The target is a DNA-binding protein from Thermoproteota, and the starting binder is an antibody Fv, a heavy-chain and a light-chain variable domain.

Target sequence: MPEYEFLRKNADSFYRNAKQLLEQGEYNLAAFNLEQAMQLMLKYLLASRLGEFPRTHSLRRLFREIKDLCPRLWEFYEDNASVVGNVESAYIASRYYPVDFQEVEVREMLSAYEEFLEVLRGCLGNP

Starting design: VH: EVQLVESGGGLVKPGGSLKLSCAASGFTFSESYMSWVRQSPEKRLEWVAEVEPIGFFTYYPDTLTGRFTISRDNAKNTLYLEMTSLRSEDTAMYYCASVLLGSDYWGQGTLVTVSA VL: DIVMTQSPSSLAVSVGEKVTMSCRSSQSIKAAHNKLNALAWFQQKPGQSPKMLIYWYSTRSSGVPDRFTGSGSGTDFTLTISSVQAEDLAVYYCKQYKEDDTFGGGTKLEIK

Co-folded model of the target and the binder:
Amino acid sequence: MPEYEFLRKNADSFYRNAKQLLEQGEYNLAAFNLEQAMQLMLKYLLASRLGEFPRTHSLRRLFREIKDLCPRLWEFYEDNASVVGNVESAYIASRYYPVDFQEVEVREMLSAYEEFLEVLRGCLGNP
Amino acid sequence: EVQLVESGGGLVKPGGSLKLSCAASGFTFSESYMSWVRQSPEKRLEWVAEVEPIGFFTYYPDTLTGRFTISRDNAKNTLYLEMTSLRSEDTAMYYCASVLLGSDYWGQGTLVTVSA
Amino acid sequence: DIVMTQSPSSLAVSVGEKVTMSCRSSQSIKAAHNKLNALAWFQQKPGQSPKMLIYWYSTRSSGVPDRFTGSGSGTDFTLTISSVQAEDLAVYYCKQYKEDDTFGGGTKLEIK
Repeated sequence: MPEYEFLRKNADSFYRNAKQLLEQGEYNLAAFNLEQAMQLMLKYLLASRLGEFPRTHSLRRLFREIKDLCPRLWEFYEDNASVVGNVESAYIASRYYPVDFQEVEVREMLSAYEEFLEVLRGCLGNP
Repeated sequence: EVQLVESGGGLVKPGGSLKLSCAASGFTFSESYMSWVRQSPEKRLEWVAEVEPIGFFTYYPDTLTGRFTISRDNAKNTLYLEMTSLRSEDTAMYYCASVLLGSDYWGQGTLVTVSA
Repeated sequence: DIVMTQSPSSLAVSVGEKVTMSCRSSQSIKAAHNKLNALAWFQQKPGQSPKMLIYWYSTRSSGVPDRFTGSGSGTDFTLTISSVQAEDLAVYYCKQYKEDDTFGGGTKLEIK
């Protein structure tokens, strides 16, 4: 059993939670769950390829660390920098004061996460 | 009122281990991000570790990964920092800290001295 | 890591004078969603732990006097004390929290 599978399983739980929270109108919480999901999937890729991962919450750093391992994910980050920046902001805001994420923003973040997953699976060689 | 009280500091030889505690009160500990920040004798501040409210995920600078472990016990409202393989450059005042809705809270610190 | 550089390292002023100190980040620390710089200023008086004065680069923390003002443009940030009081004797630190937290080296304010 890969010892890093808990990262993927937890990320999937955050993703499912985000979808439920979005439909309930809990946009700030949905955004936070999407940030956690993306963060954990990036760590899962790094762990799967390198046997370890940085203990950071910085999405920009995590994408930078995977650039040579999965150039398609770096291209995703460059093409989607604004929406990934919004995802990252959900983590920052959880500590200082709630930001007011709107439904349309969270739906864009969700769509970007789903594209991110498709690209990431290609790098892992999984269906 | 919010209170954070660190303990467990002291003098330790290089290569030794030490576990710090931070007793928290006056706020909902289980809903807060908690951090350790240290201050060197040269007065430089450095973030050391962070743990999210549930205690599942921890964060560290690369230079400290593998030697320091942050943990929390939400039933006891207590934050911990376990330090191993201590070096002279780990000599510092160790603060526990949290940010709550536009304010911050710090303990008074506990001194760790690593010396032969 | 995002490097935070503060200047000057120290300065001395008389009570009532205006003080300006600066902090520079090695890259942008602007949060994408709210368009605010993720920067905090801390005051540490002798023998005390740090206390946050400013967060989101320009918002005063609860209970902080109006004489403390944070501002910034690009990667350059400024803490201003409009009329220094004797109790403002301290070291002032900036910190970014856009990514993993990093602190500047501090500016020591002395009162003549």

Every structure and every outcome here is computed; no binding measurement enters the story. Residues are numbered sequentially along each chain, not by an antibody scheme.

What happens when two light-touch positions change together? Heavy-chain V99, in the third heavy-chain loop (CDR-H3), rests against the target's Y96, while light-chain N34, in CDR-L1, has no steady target contact. The round makes V99->Q and N34->A. Predicted binding is essentially unchanged, so the starting design remains the best design so far. Q99 still lies against Y96 and A34 still touches nothing steadily, which fits the flat result. A salt bridge from light-chain K98 to the target's E88 does disappear, with no visible penalty.

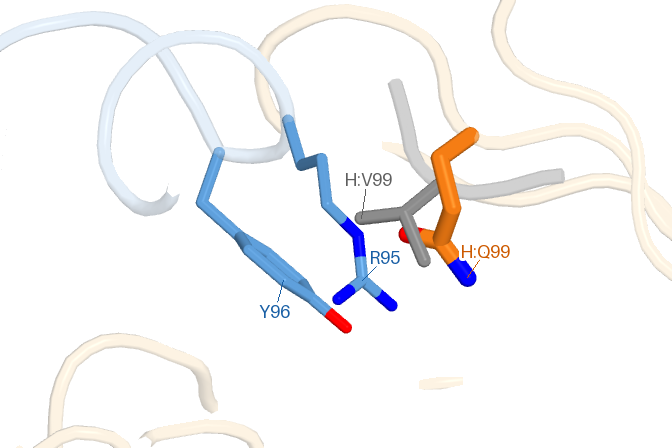
Heavy-chain V99->Q beside the target's R95 and Y96, with the old side chain in gray, the new one in orange and the target in blue. Here and below, any dashes link polar atoms that lie close in one sampled model; only those that persist from model to model count as bonds in the text.

Can a bigger ring and a smaller polar group serve where the binder meets the target's 55–61 stretch? Heavy-chain Y59, in CDR-H2, hydrogen-bonds to the target's Q39 and lies against R55, T56 and H57. Light-chain D100, in CDR-L3, bonds to T56 and to the backbone of H57, and forms a salt bridge with R61. The swaps are Y59->W and D100->S. The pair ranks far worse in silico and is dropped. The model gives no reliable placement for the new side chains, so contacts can't explain the fall or divide the blame.

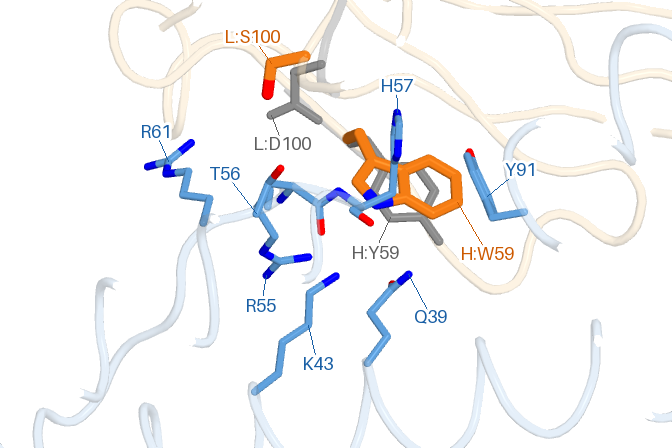
Heavy-chain Y59->W and light-chain D100->S, laid onto the earlier design's pose, near the target's Q39, K43, R55, T56, H57, R61 and Y91.

Does the tip of CDR-H2 prefer grease or polarity? Heavy-chain F57 sits against the target's N10, F14 and L40; its neighbor F56 has no steady contact. Both become asparagine, F56->N and F57->N. The modelled interaction gets stronger, and both swaps are carried forward in a new best design so far. N57 now hydrogen-bonds to the target's Q36 and Q39, while N56 still makes no steady contact. A polar amide probably suits those two glutamines better than a phenyl ring, though the swaps were never tested apart.

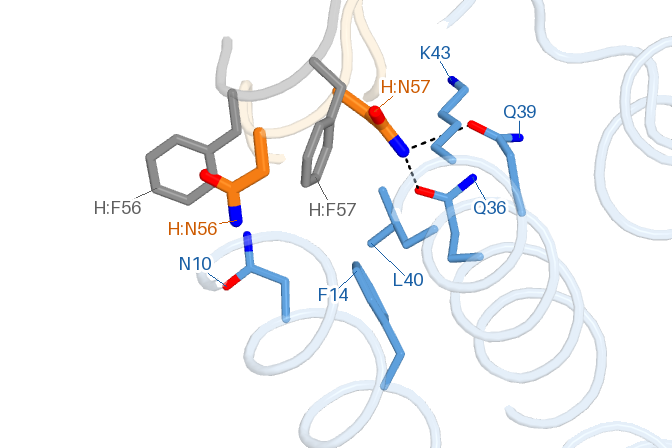
Heavy-chain F56->N and F57->N near the target's N10, F14, Q36, Q39, L40 and K43.

Would an acid do the same job as that amide? N57->D changes the heavy-chain residue that bonds to the target's Q36 and Q39, keeping almost the same size but adding a negative charge. Predicted affinity falls, and N57 stays. D57 only grazes Q36, Q39 and L40, its hydrogen bonds gone. Since size hardly differs, the change from neutral amide to charged acid is the likely culprit.

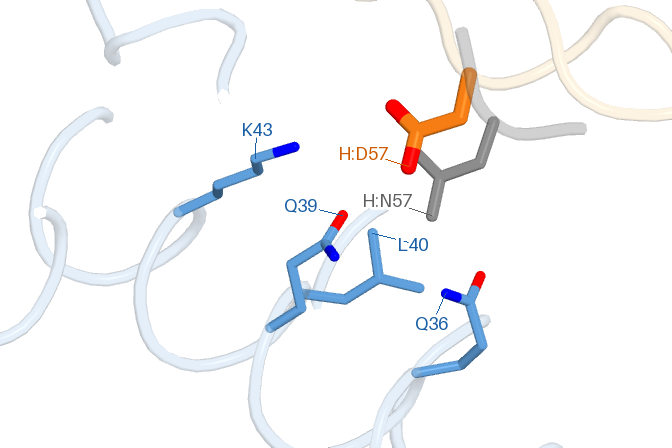
Heavy-chain N57->D near the target's Q36, Q39, L40 and K43.

How much does the side chain of light-chain D100 matter by itself? D100->G removes it. In the best design so far, that side chain bonds to the target's T56 and to the backbone of H57. The variant underperforms in silico and is set aside. G100 keeps only a hydrogen bond from its own backbone to H57. Glycine has no side chain to reach T56, which probably accounts for part of the loss; two light-chain contacts elsewhere, H33 to the target's N86 and K98 to E88, also vanish.

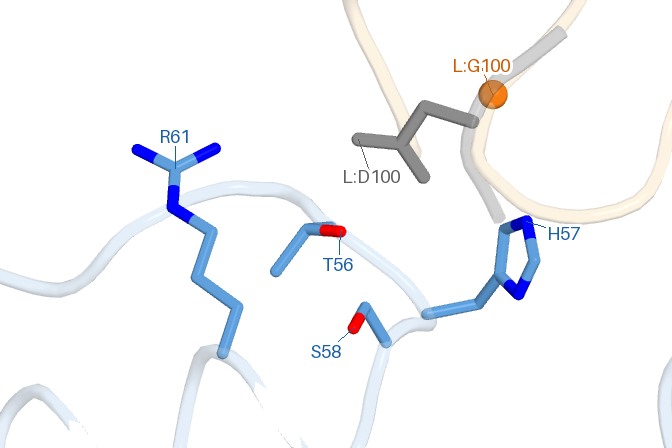
Light-chain D100->G near the target's T56, H57, S58 and R61.

Is it the ring or the hydroxyl that counts at heavy-chain Y59? Y59->F removes only the hydroxyl from a residue that bonds to the target's Q36 and Q39 and lies against Q39, T56, H57 and Y91. The variant ranks about level with the best design so far, which is kept. F59 loses the hydrogen bonds but still covers Q39, H57 and Y91, while neighboring N56 picks up contacts with N10 and F14. The ring probably supplies much of this residue's value.

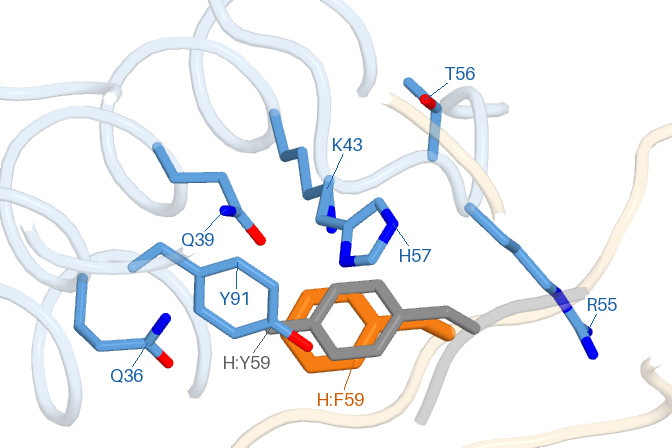
Heavy-chain Y59->F near the target's Q36, Q39, K43, R55, T56, H57 and Y91.

What if the light chain meets the target's E88–S89 corner with different chemistry? Light-chain A31, in CDR-L1, only brushes S89, and K98, in CDR-L3, forms a salt bridge with E88. The swaps are A31->D and K98->Y. Predicted binding is improved, and both swaps join the best design so far. D31 now hydrogen-bonds to S89, and Y98 bonds to E88 while lying against R60, E88 and I92. Y98's broader contact may repay the lost salt bridge, but the gain belongs to the pair. It also comes despite lost backbone bonds from light-chain A32 and H33.

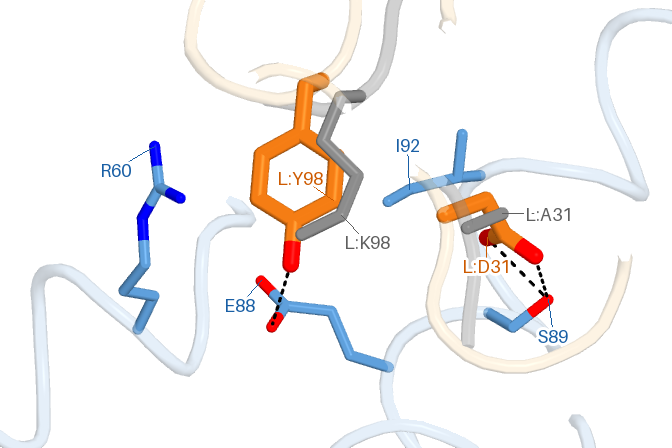
Light-chain A31->D and K98->Y near the target's R60, E88, S89 and I92.

Can a smaller ring replace light-chain Y97? This CDR-L3 residue lies against the target's I92 and Y96, and its backbone bonds to R95. The round combines Y97->H with heavy-chain Y59->F, again at the tyrosine that bonds to Q39 and covers R55, T56, H57 and Y91. The pair ranks worse than the best design so far, which stands. H97 keeps Y96 but loses I92 and the backbone bond; F59 still covers Q39, H57 and Y91. Because Y59->F alone was neutral in an earlier background, suspicion leans toward Y97->H, without proof.

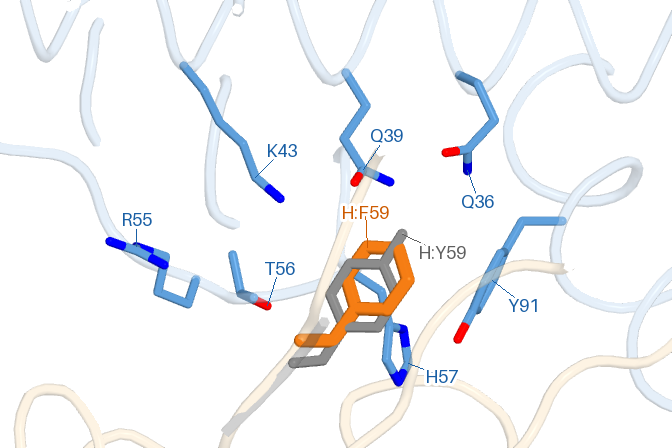
Heavy-chain Y59->F near the target's Q36, Q39, K43, R55, T56, H57 and Y91.

Is there room for more positive charge? Heavy-chain Y59 makes the polar and ring contacts just described, and light-chain K95, in CDR-L3, hydrogen-bonds to the target's Y96. The swaps are Y59->R and K95->R. Predicted affinity falls sharply, and neither is kept. The new heavy-chain R59 bonds to Y91 and touches H57, while the new light-chain R95 keeps the bond to Y96. Yet both now sit close to the target's own R95, so repulsion between like charges is a plausible cause.

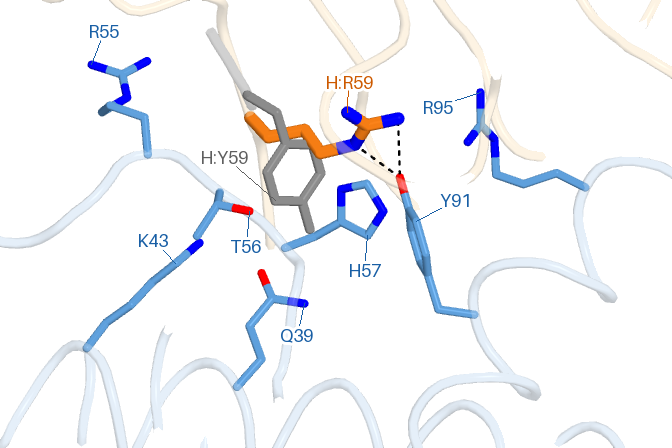
Heavy-chain Y59->R near the target's Q39, K43, R55, T56, H57, Y91 and R95.

Does the length of an acid matter at heavy-chain position 50? E50, in CDR-H2, hydrogen-bonds to the target's Y91 and forms a salt bridge with R95. Light-chain N34 now bonds to Y97. The round pairs E50->D with N34->W. The modelled interaction gets much weaker, and the best design so far is unchanged. D50 keeps the salt bridge but loses Y91, as a shorter side chain might; W34 lies against V99 and F101 instead of bonding to Y97. Which swap does more harm is unresolved.

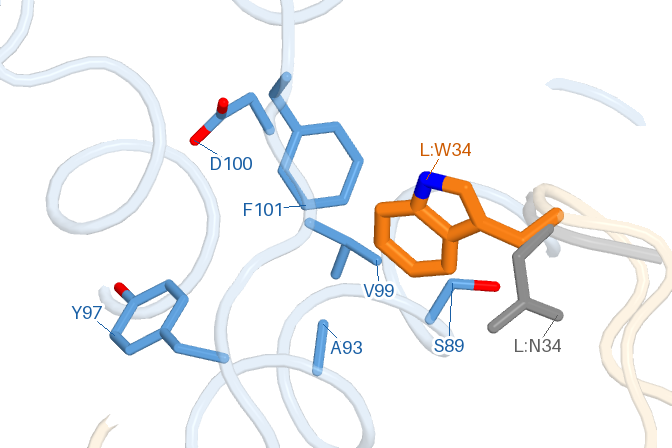
Light-chain N34->W near the target's S89, A93, Y97, V99, D100 and F101.

What if a ring is given up on one chain and added on the other? Heavy-chain Y33, in CDR-H1, lies against the target's Y91, S94 and R95 and bonds to S94. Light-chain D100 bonds to T56 and pairs with R61. The swaps are Y33->Q and D100->Y. Together they rank far worse in silico and go no further. Q33 makes only slight contact with Y91 and R95, and Y100 touches T56 but has no salt bridge. Losing an aromatic ring in one place and a negative charge in the other likely hurts, in unknown proportion.

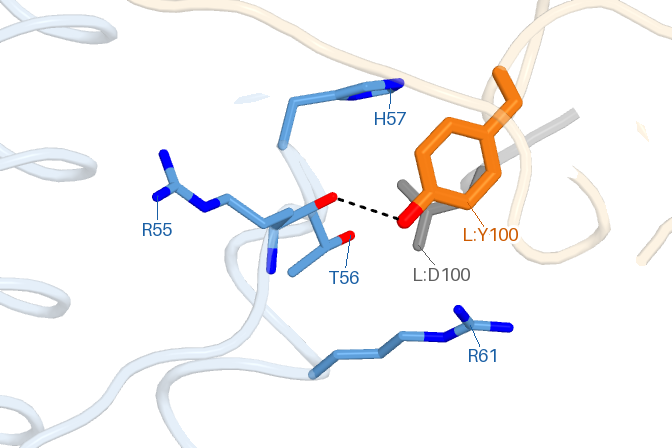
Light-chain D100->Y near the target's R55, T56, H57 and R61.

Can light-chain A32 take a small hydroxyl? This CDR-L1 residue sits snugly on the target's G85, and A32->S adds very little bulk. The variant underperforms the best design so far in silico, so alanine stays. S32 still rests on G85, and the one listed loss is elsewhere: the backbone bond from light-chain Y97 to the target's R95. The local contacts don't explain the drop.

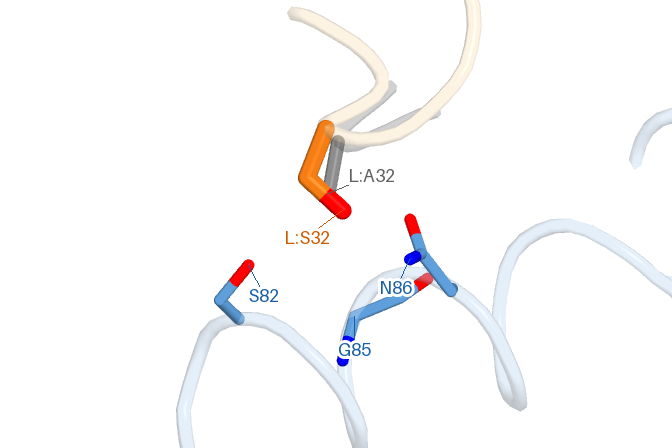
Light-chain A32->S near the target's S82, G85 and N86.

What does trimming one methyl group do? Heavy-chain T58, in CDR-H2, has only a glancing contact with the target's R55, and T58->S keeps the hydroxyl. Predicted affinity rises, and S58 enters the best design so far. S58 itself touches R55 no more than before. The new contacts lie elsewhere: heavy-chain E52 bonds to Q36 and touches Y91, and light-chain W56 reaches Y96. Why this swap would bring them about isn't clear from the contacts.

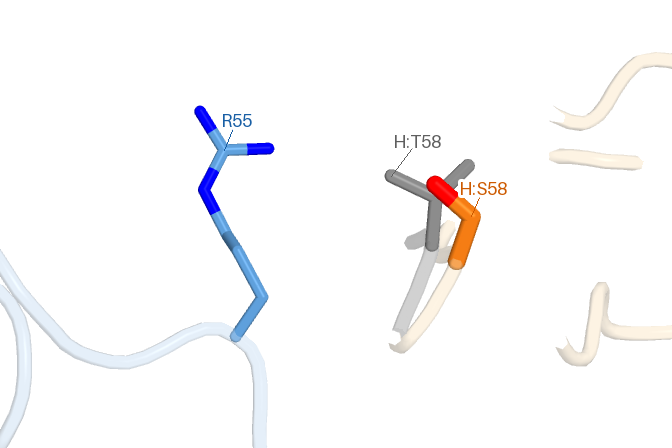
Heavy-chain T58->S near the target's R55.

Can a tyrosine stand in for an acid facing the target's R95? Light-chain D101, in CDR-L3, forms a salt bridge with that arginine; heavy-chain V99 lies against Y96. The swaps are D101->Y and V99->I. Predicted binding is strongly reduced, and both are rejected. I99 keeps Y96 and adds Y97, while Y101 bonds to H57 and touches I92 but no longer pairs with R95. The missing negative charge is the likelier cause, though V99->I isn't cleared.

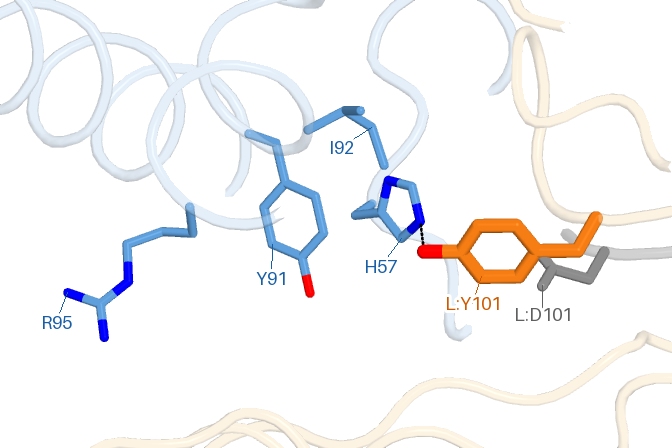
Light-chain D101->Y near the target's H57, Y91, I92 and R95.

And if the charge at heavy-chain position 50 is reversed? E50->K replaces the glutamate that bonds to the target's Y91 and pairs with R95. This lone swap ranks far worse, and E50 remains. K50 has only a faint contact with Y91. A positive side chain can't form a salt bridge with an arginine and would tend to repel it, which fits the size of the fall.

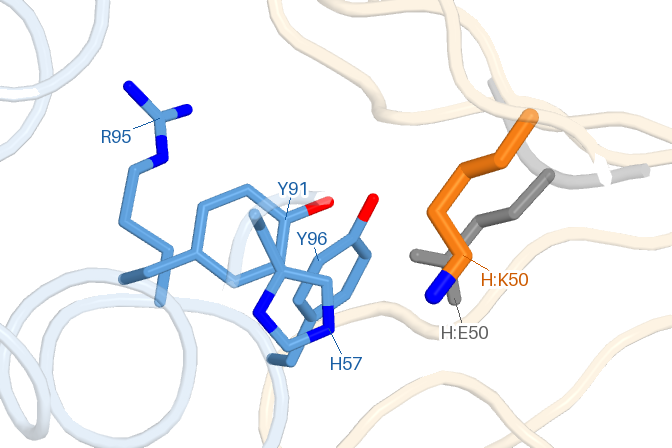
Heavy-chain E50->K near the target's H57, Y91, R95 and Y96.

Do two conservative trims preserve what they shorten? Heavy-chain Y33 lies against the target's Y91, S94 and R95 and bonds to S94; light-chain E99, in CDR-L3, touches S58 and forms salt bridges with R60 and R64. The swaps are Y33->F and E99->D. The pair ranks worse, leaving the best design so far in place. F33 keeps the ring contacts and adds F32 but loses the bond to S94. D99 bonds to S58 and H57 but pairs with neither arginine, perhaps because it is shorter. The two effects can't be separated.

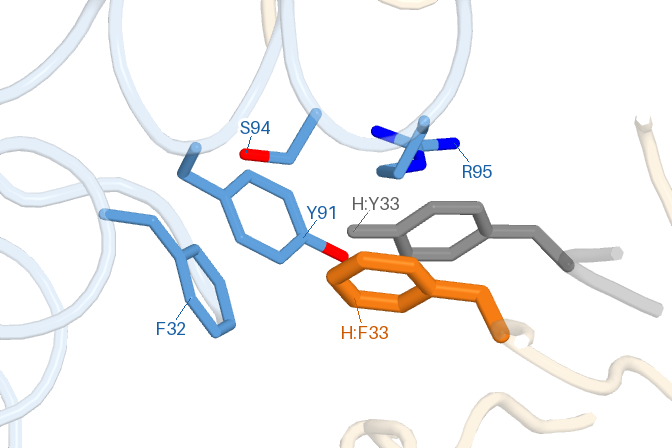
Heavy-chain Y33->F near the target's F32, Y91, S94 and R95.

The run ends with the design carrying heavy-chain F56->N, F57->N and T58->S and light-chain A31->D and K98->Y. It ranks far better than the start, with a confidently predicted interface.

Final design: VH: EVQLVESGGGLVKPGGSLKLSCAASGFTFSESYMSWVRQSPEKRLEWVAEVEPIGNNSYYPDTLTGRFTISRDNAKNTLYLEMTSLRSEDTAMYYCASVLLGSDYWGQGTLVTVSA VL: DIVMTQSPSSLAVSVGEKVTMSCRSSQSIKDAHNKLNALAWFQQKPGQSPKMLIYWYSTRSSGVPDRFTGSGSGTDFTLTISSVQAEDLAVYYCKQYYEDDTFGGGTKLEIK

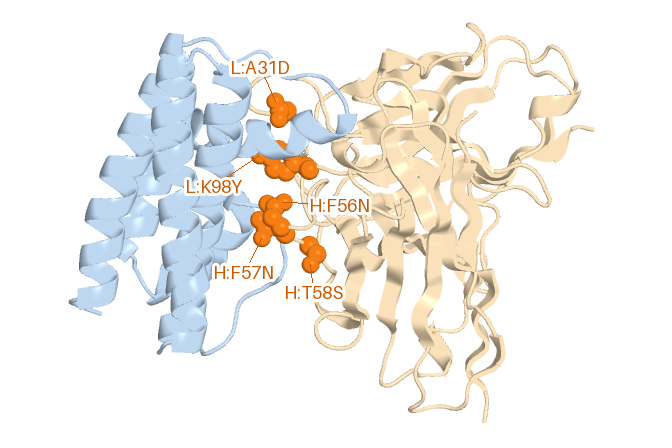
The whole final complex, with the target in pale blue, the binder in pale orange and the side chains that differ from the start as orange spheres.

What does this target want from a binder? Above all, the predictions favor acids facing its arginines. Heavy-chain E50 and light-chain D101 answer R95, light-chain D100 answers R61, and light-chain E99 answers R60 and R64. The evidence is cleanest for E50, where lysine alone is very costly, and for D100, where glycine alone does harm; D101 and E99 were changed only in pairs. Extra positive charge near R95 looks best avoided.

Next come aromatic rings. Heavy-chain Y33 and Y59 cover the target's Y91, and light-chain Y97 covers I92 and Y96. At position 59 phenylalanine holds level by itself, so the ring seems to matter more than the hydroxyl; the case for Y33 and Y97 rests on paired swaps. Facing Q36 and Q39, heavy-chain position 57 favors a neutral amide over an acid and, judging from a paired swap, over a phenyl ring. Near E88 and S89, light-chain D31 and Y98 are favored as a pair. Small changes still deserve testing: alanine beats serine at light-chain 32, and serine beats threonine at heavy-chain 58, though contacts explain neither.